# Antibody Fv variants against a DUF465 domain-containing protein

Target, a DUF465 domain-containing protein: MSHTPHELAADFPEYAEKIQALKLSDAHFAKLSEAYHEVNRQVHRAETDVEPTGDAEIEALRRERVRLKDELFAILSK

Starting Fv, numbered sequentially along each chain: VH: EVKLLESGGGLVQPGGSQKLSCAASGFTLNEHFMSWVRQAPGKGLEWIGEILSIVGLLNYTPSLKDKFIISRDNAKNTLYLQMSKVRSEDTALYYCAREEYGKLDYWGQGTTLTVSS VL: DIVMTQAAFSNPVTLGTSASISCRSSKSLLGSDGDTDLYWYLQKPGQSPQLLIYQLSNRFSGVPDRFSSSGSGTDFTLRISRVEAEDVGVYYCAQLYNTPYTFGGGTKLEIK

A model of the two together, with the target as the first chain:
Amino acid sequence: MSHTPHELAADFPEYAEKIQALKLSDAHFAKLSEAYHEVNRQVHRAETDVEPTGDAEIEALRRERVRLKDELFAILSK
Amino acid sequence: EVKLLESGGGLVQPGGSQKLSCAASGFTLNEHFMSWVRQAPGKGLEWIGEILSIVGLLNYTPSLKDKFIISRDNAKNTLYLQMSKVRSEDTALYYCAREEYGKLDYWGQGTTLTVSS
Amino acid sequence: DIVMTQAAFSNPVTLGTSASISCRSSKSLLGSDGDTDLYWYLQKPGQSPQLLIYQLSNRFSGVPDRFSSSGSGTDFTLRISRVEAEDVGVYYCAQLYNTPYTFGGGTKLEIK
């Protein structure tokens, strides 16, 4: 698939070019981007998978997703 | 109050293995990026690696990745550093540190690993 | 890896005067976001490192305003006005944006 839920560029379409530039030139941004992609994958699996994931665990994943998204936006909006 | 307490150091024979622990209190360990850093006697600081919050991705200093495994037990709120094939140059004080918004803001007091010659 | 370079010793200083500690990085630490990911740590004798400055010039909580830091993308200076006896220790610069995170070799501050 060419697109997954909560891709960073999909969340911030107005910053699509800056996102690509930062992923290539800024290792810290690249690390945060990778973490955001992975937490999105983990939330998606927890919400759509038959495997048991506790409510507290799902909520912790969602909190981290928010945290990562906020940190990424703070960098993008400078 | 945020606290980090390292343990599990001591004397290890060359070629041996050791597992260090870092018990966290005052915060939930897997909600932060966590690092291991070491300091050889009379030397500076060397970053070993990190685990990225609940996401669980691992990064290591490339030259050290064959020697160390970072893991954690979220139920015990504890971070681990597993070492293998230790050598005399692995003698050091080992710290765990919490990362908060791009800074290593809290460090433990460290635990000393001594590799016998 | 980004190499952080410091002299091992500063010139000894008289209590109450100013000290400067220099650090150089092998690559620019200026990010596309305009922040410079340069950090300063103090390790007092027998203690673990403590954070002083984050992102070039921001003092961490509880750090006195006599500590300041400035620089370019590769050349950085920590300044300590009115040096006190408790400031004795080894000062490390570090970069924390690119893994592996790397530290300078440390600069020992000495009092005359």

All structures and effects on binding described here are computed predictions, not measurements.

## Light p.Leu96Val

Light Leu96, in CDR-L3, only grazes target His28. The p.Leu96Val variant should bind the target far less tightly than the running best, here the starting design. No reliable pose emerges. So faint a contact does not explain the loss, though leucine may support the loop in a way that shorter, beta-branched valine cannot. Leu96 stays.

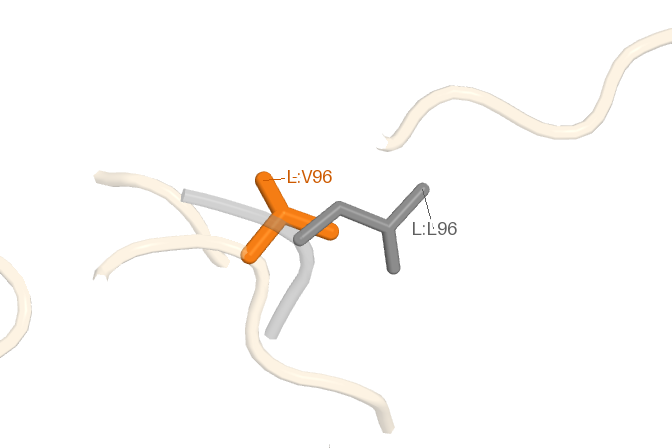
Light p.Leu96Val overlaid on the earlier pose, with the old side chain gray and the new one orange; target residues, blue in these close-ups, are too distant to appear. Each close-up shows one of several predicted models, with close polar atoms joined by dashes; only those that persist from model to model count as bonds in the text.

## Heavy p.Leu57Asn

Heavy Leu57, in CDR-H2, lies against Glu34 and Glu38 on a target helix. The p.Leu57Asn form is predicted to grip the target less tightly and is dropped. Its placement is uncertain. Leucine probably covers the nonpolar stems of the glutamates better than a polar amide can.

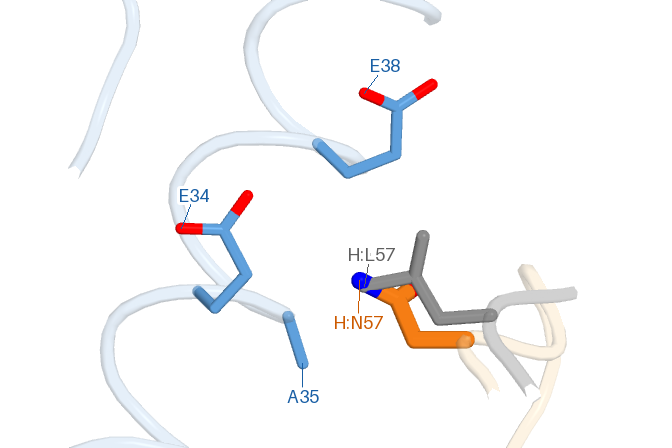
Heavy p.Leu57Asn with target Glu34, Ala35 and Glu38.

## Light p.Tyr97Asp

Light Tyr97, in CDR-L3, brushes target Asp26, Ala27 and His28. Against the target, the p.Tyr97Asp form is expected to perform on a par with the running best, which stands. The aspartate sits near the like-charged target Asp26, while its main chain hydrogen-bonds to that of target His28. These effects may offset each other, or the side chain may matter little.

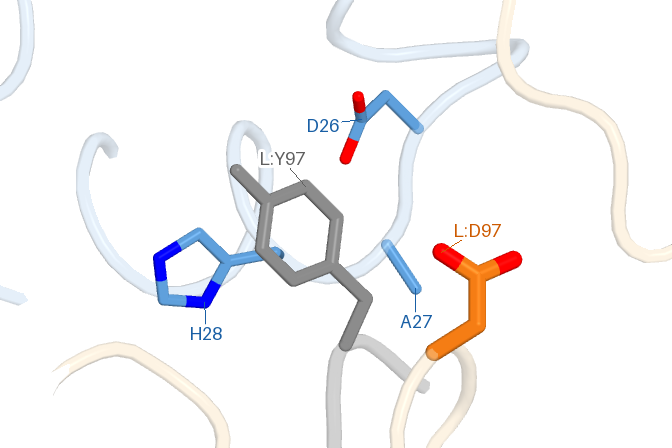
Light p.Tyr97Asp with target Asp26, Ala27 and His28.

## Heavy p.Asn59Asp

Heavy Asn59, in CDR-H2, makes marginal contact with target Lys31. With p.Asn59Asp, the binder is predicted to bind much less avidly, so Asn59 remains. The complex is not dependably modelled. An acid near a lysine looks attractive, but heavy Glu50 and Glu99 already form salt bridges with Lys31, and more negative charge may crowd the site.

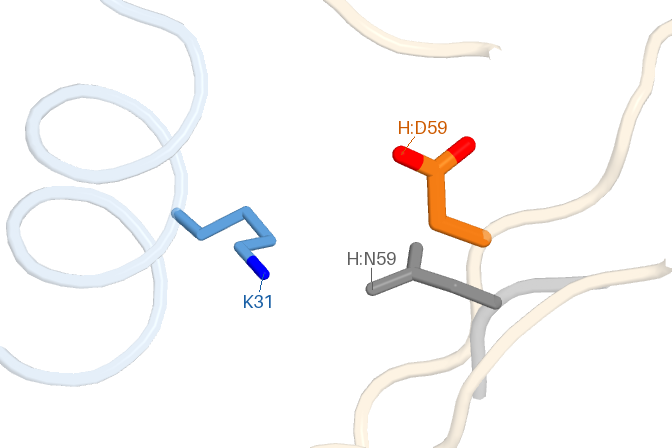
Heavy p.Asn59Asp with target Lys31.

## Light p.Tyr97Phe

This mutation removes the hydroxyl from light Tyr97, which skims target Asp26, Ala27 and His28. The variant should bind about as well as the running best and is not adopted. Phe97 makes a main-chain hydrogen bond to the backbone of target Ala27. Since aspartate and phenylalanine both serve, the backbone seems to count for more here than the side chain.

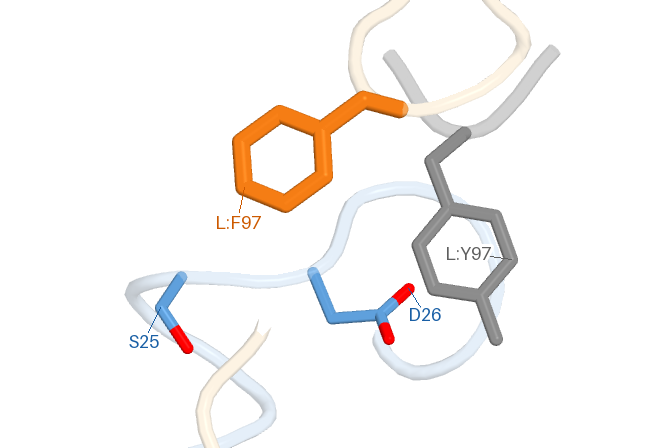
Light p.Tyr97Phe with target Ser25 and Asp26, the old binder overlaid on the new pose.

## Light p.Asp33Ile

Light Asp33, in CDR-L1, rests against target Ile75 and Lys78, forms a salt bridge with the lysine and lies near the like-charged target Asp26. The p.Asp33Ile form has a weaker predicted grip and is discarded. No trustworthy pose results. Isoleucine cannot make the salt bridge, and its branched, nonpolar bulk may also fit this polar loop poorly.

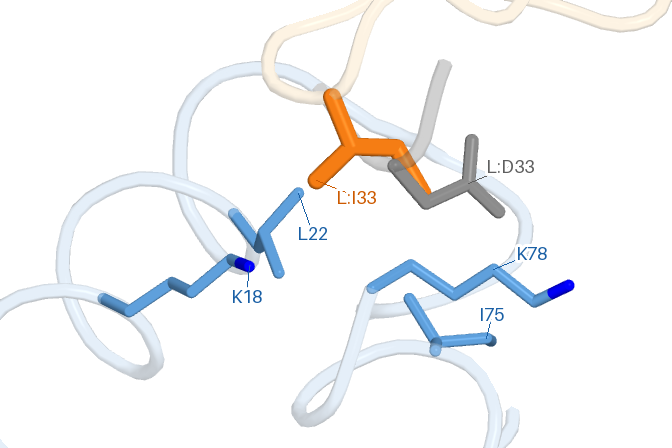
Light p.Asp33Ile with target Lys18, Leu22, Ile75 and Lys78.

## Heavy p.Leu57Thr with light p.Asp33Ile, p.Leu96Met and p.Tyr101Asn

Heavy Leu57 covers target Glu34 and Glu38. On the light chain, Asp33 meets target Ile75 and Lys78, Leu96 grazes target His28, and Tyr101 hydrogen-bonds to target Lys31. The combined form is computed to perform far worse than the running best, and none of it is kept. Its position on the target is unresolved. The p.Asp33Ile mutation is unfavorable alone and probably contributes, but the effects of the others cannot be separated.

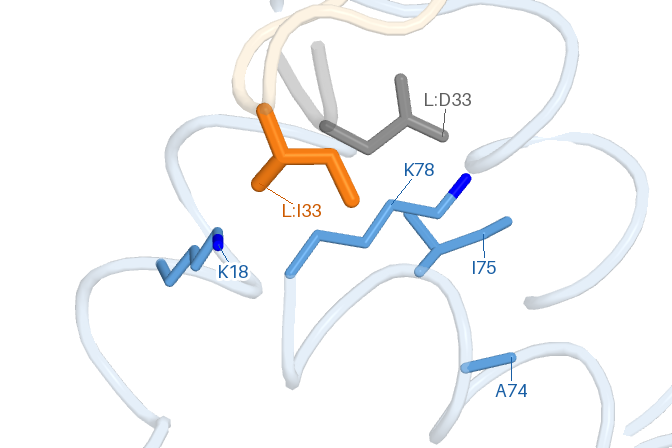
Light p.Asp33Ile with target Lys18, Ala74, Ile75 and Lys78, the variant overlaid on the earlier pose.

## Heavy p.Val55Thr

Heavy Val55, in CDR-H2, nestles against target Ala35, Glu38 and Val39, with a backbone hydrogen bond to target Gln42. With p.Val55Thr, predicted binding is much less avid, and the running best is unchanged. The model yields no convincing arrangement. Threonine replaces a methyl with a hydroxyl, which may be costly to bury amid this particular set of neighbors.

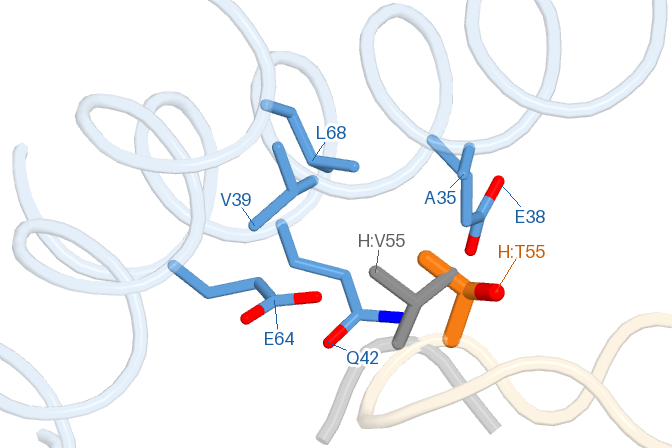
Heavy p.Val55Thr with target Ala35, Glu38, Val39, Gln42, Glu64 and Leu68.

## Heavy p.Ser53Asn

Heavy Ser53, in CDR-H2, touches and hydrogen-bonds to target Glu64. The p.Ser53Asn variant should bind less tightly than the running best and is set aside. Its pose is doubtful. Asparagine can also donate a hydrogen bond, so its longer reach is a likelier problem than its polarity.

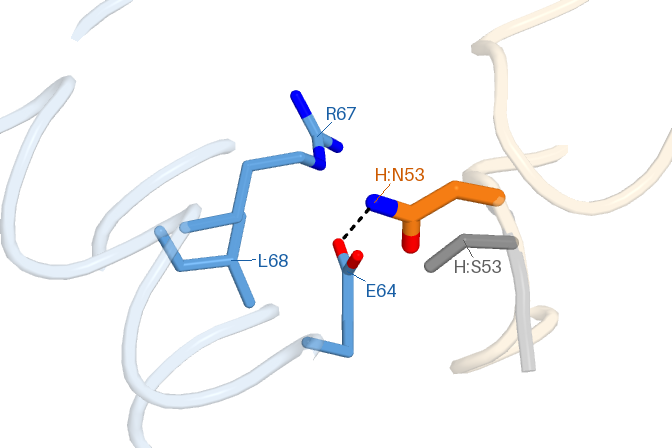
Heavy p.Ser53Asn with target Glu64, Arg67 and Leu68.

## Heavy p.Ser53Tyr

Here an aromatic ring replaces heavy Ser53, the hydrogen-bond partner of target Glu64. The modelled grip of the p.Ser53Tyr form is far weaker, so serine stays. Again the binder cannot be placed with confidence. A greater loss with a larger residue suggests limited room against the target helix.

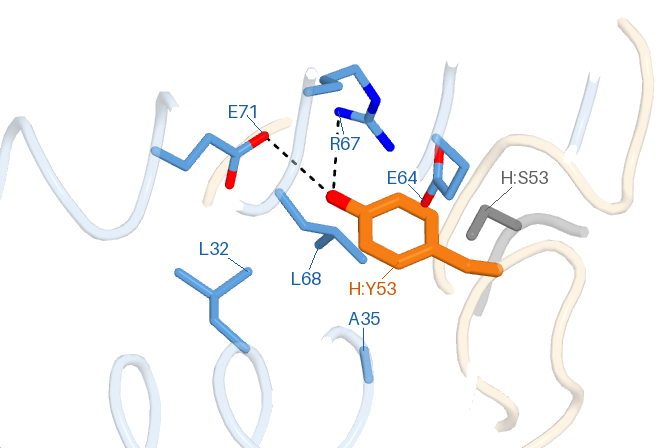
Heavy p.Ser53Tyr with target Leu32, Ala35, Glu64, Arg67, Leu68 and Glu71.

## Light p.Asn98Asp

Light Asn98, in CDR-L3, sits against target Ala27. The p.Asn98Asp form is predicted to perform better than the running best and takes its place. Aspartate keeps the same contact, so the contacts do not explain the gain. Longer-range attraction to target His28 or Lys31 is one possibility.

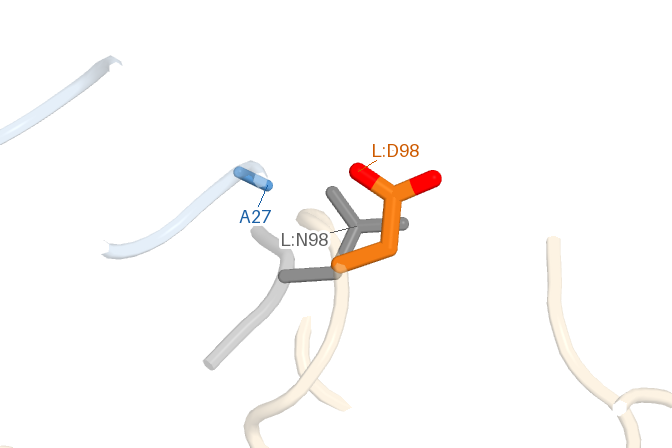
Light p.Asn98Asp with target Ala27.

## Light p.Asp37Tyr

Light Asp37, in CDR-L1, lies close to the like-charged target Asp26. With p.Asp37Tyr, the binder is expected to bind more avidly, and this becomes the running best. Tyr37 leans against target His28. Light Ser32 trades its hydrogen bond with target Ser25 for side-chain and backbone bonds to target Asp26, and light Tyr97 settles onto target Ala27. Heavy Glu50 loses its packing against target Lys31, as does heavy Tyr101 against target Glu71. Relieving the repulsion and covering His28 probably outweigh those losses.

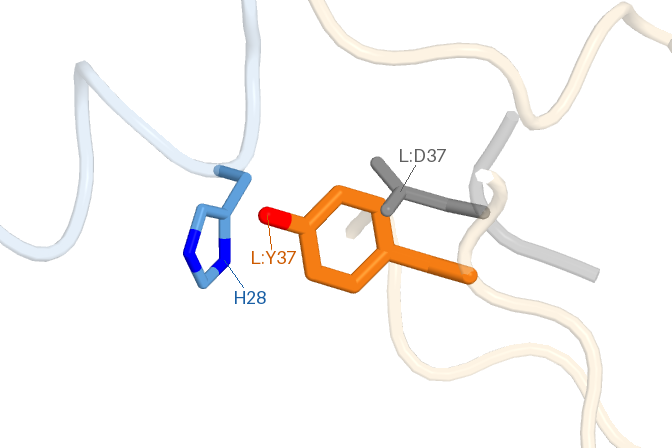
Light p.Asp37Tyr with target His28.

## Heavy p.Phe33Trp, p.Ile54Val, p.Val55Thr and p.Glu100Asp

On the heavy chain, Phe33 in CDR-H1 touches target Lys31 and Leu32, and Ile54 lies on target Ala60, Leu61 and Glu64. Val55 meets target Glu38, Val39 and Gln42, while Glu100 in CDR-H3 has no consistent partner. The combined variant should bind more tightly than the running best, and all four mutations are carried forward.

Trp33 retains Lys31 but not Leu32, and Val54 keeps isoleucine's partners. Thr55 preserves valine's contacts, including the backbone hydrogen bond, and adds packing against Gln42. Asp100 just reaches target Arg67. Heavy Leu52 moves from target Lys31 to Glu64, heavy Leu57 gains target Ala35, and heavy Ser53 loses its hydrogen bond to Glu64.

No single mutation can be credited. Because p.Val55Thr alone is strongly unfavorable in the starting design, its effect appears to depend on context, perhaps on a resettling of CDR-H2.

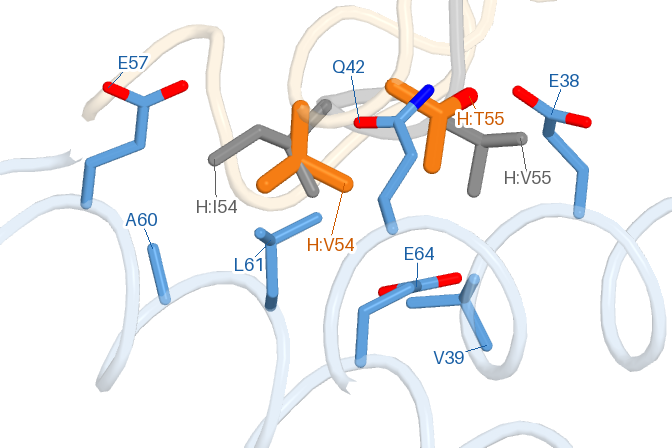
Heavy p.Val55Thr and p.Ile54Val with target Glu38, Val39, Gln42, Glu57, Ala60, Leu61 and Glu64.

## Light p.Ser32Gly, p.Asp33Gly, p.Tyr37Leu and p.Tyr101Phe

On the light chain, Ser32 hydrogen-bonds to target Asp26, and Asp33 touches target Ile75 and Lys78, now with a backbone hydrogen bond to the lysine. Tyr37 covers and hydrogen-bonds to target His28, and Tyr101 hydrogen-bonds to target Lys31. This form is predicted to grip the target about as tightly as the running best, which is retained.

Gly32 keeps the backbone bond to Asp26, and Leu37 still covers His28. Gly33 and Phe101 only skim their former partners. The lost hydrogen bonds seem dispensable in this background, although opposing effects could be cancelling.

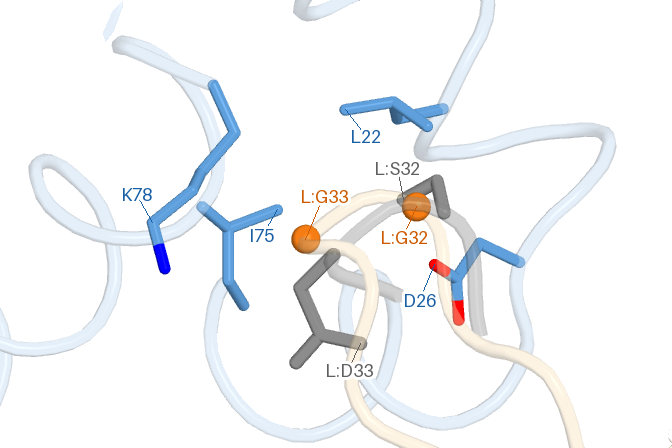
Light p.Ser32Gly and p.Asp33Gly with target Leu22, Asp26, Ile75 and Lys78.

## Heavy p.Ser53Val

In the running best, heavy Ser53 has no persistent contact with the target. The p.Ser53Val form is expected to perform on a par with it and is not adopted. Valine likewise finds no lasting partner. It may be tolerated where asparagine and tyrosine are not because it is compact, or because the loop now sits differently.

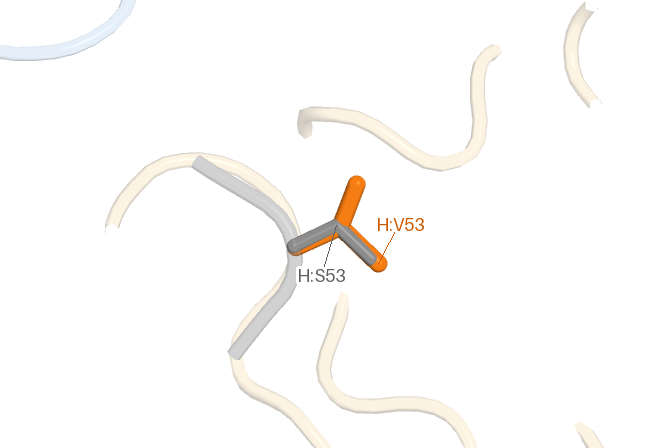
Heavy p.Ser53Val, with no target residue near enough to be drawn.

## Overall best design

The best design carries heavy p.Phe33Trp, p.Ile54Val, p.Val55Thr and p.Glu100Asp with light p.Asp37Tyr and p.Asn98Asp. It is predicted to bind far better than the starting design, through a confidently modelled interface.

Final Fv: VH: EVKLLESGGGLVQPGGSQKLSCAASGFTLNEHWMSWVRQAPGKGLEWIGEILSVTGLLNYTPSLKDKFIISRDNAKNTLYLQMSKVRSEDTALYYCAREDYGKLDYWGQGTTLTVSS VL: DIVMTQAAFSNPVTLGTSASISCRSSKSLLGSDGDTYLYWYLQKPGQSPQLLIYQLSNRFSGVPDRFSSSGSGTDFTLRISRVEAEDVGVYYCAQLYDTPYTFGGGTKLEIK

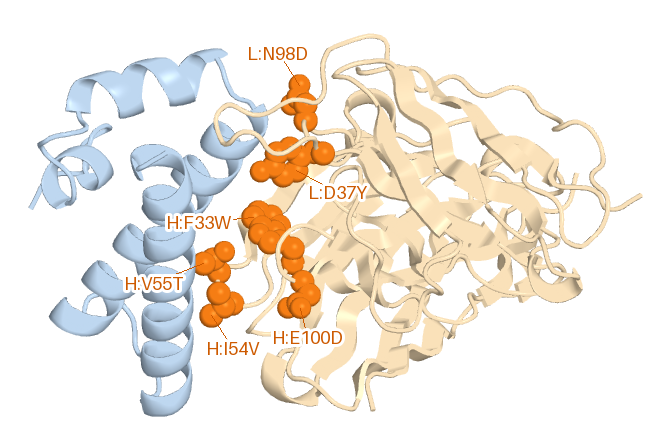
The whole final complex, with the target pale blue, the binder pale orange and side chains that differ from the start as orange spheres.

## What the target wants from a binder

The predictions favor surrounding target Lys31 with salt bridges from heavy Glu50 and Glu99 and an aromatic ring at heavy 33. Light Tyr101 adds a hydrogen bond that may be optional. Another acid at heavy 59 is best avoided.

Along the target helices, they favor a closely fitting CDR-H2: Leu52 on target Glu64, a branched aliphatic residue at heavy 54 on Ala60, Leu61 and Glu64, and Leu57 across Glu34, Ala35 and Glu38. Heavy 55 suits a small beta-branched residue against target Glu38, Val39 and Gln42, with threonine favored only alongside the other adopted mutations. Heavy 53 is best kept compact, and heavy 57 nonpolar.

Around target Asp26, Ala27 and His28, the predictions favor an uncharged residue covering the histidine from light 37, backbone hydrogen bonds from light 32 and 97, and aspartate at light 98. Light 97 tolerates varied side chains. Isoleucine at light 33, facing target Ile75 and Lys78, is disfavored, as is valine at light 96 despite that position's slight contact with the target.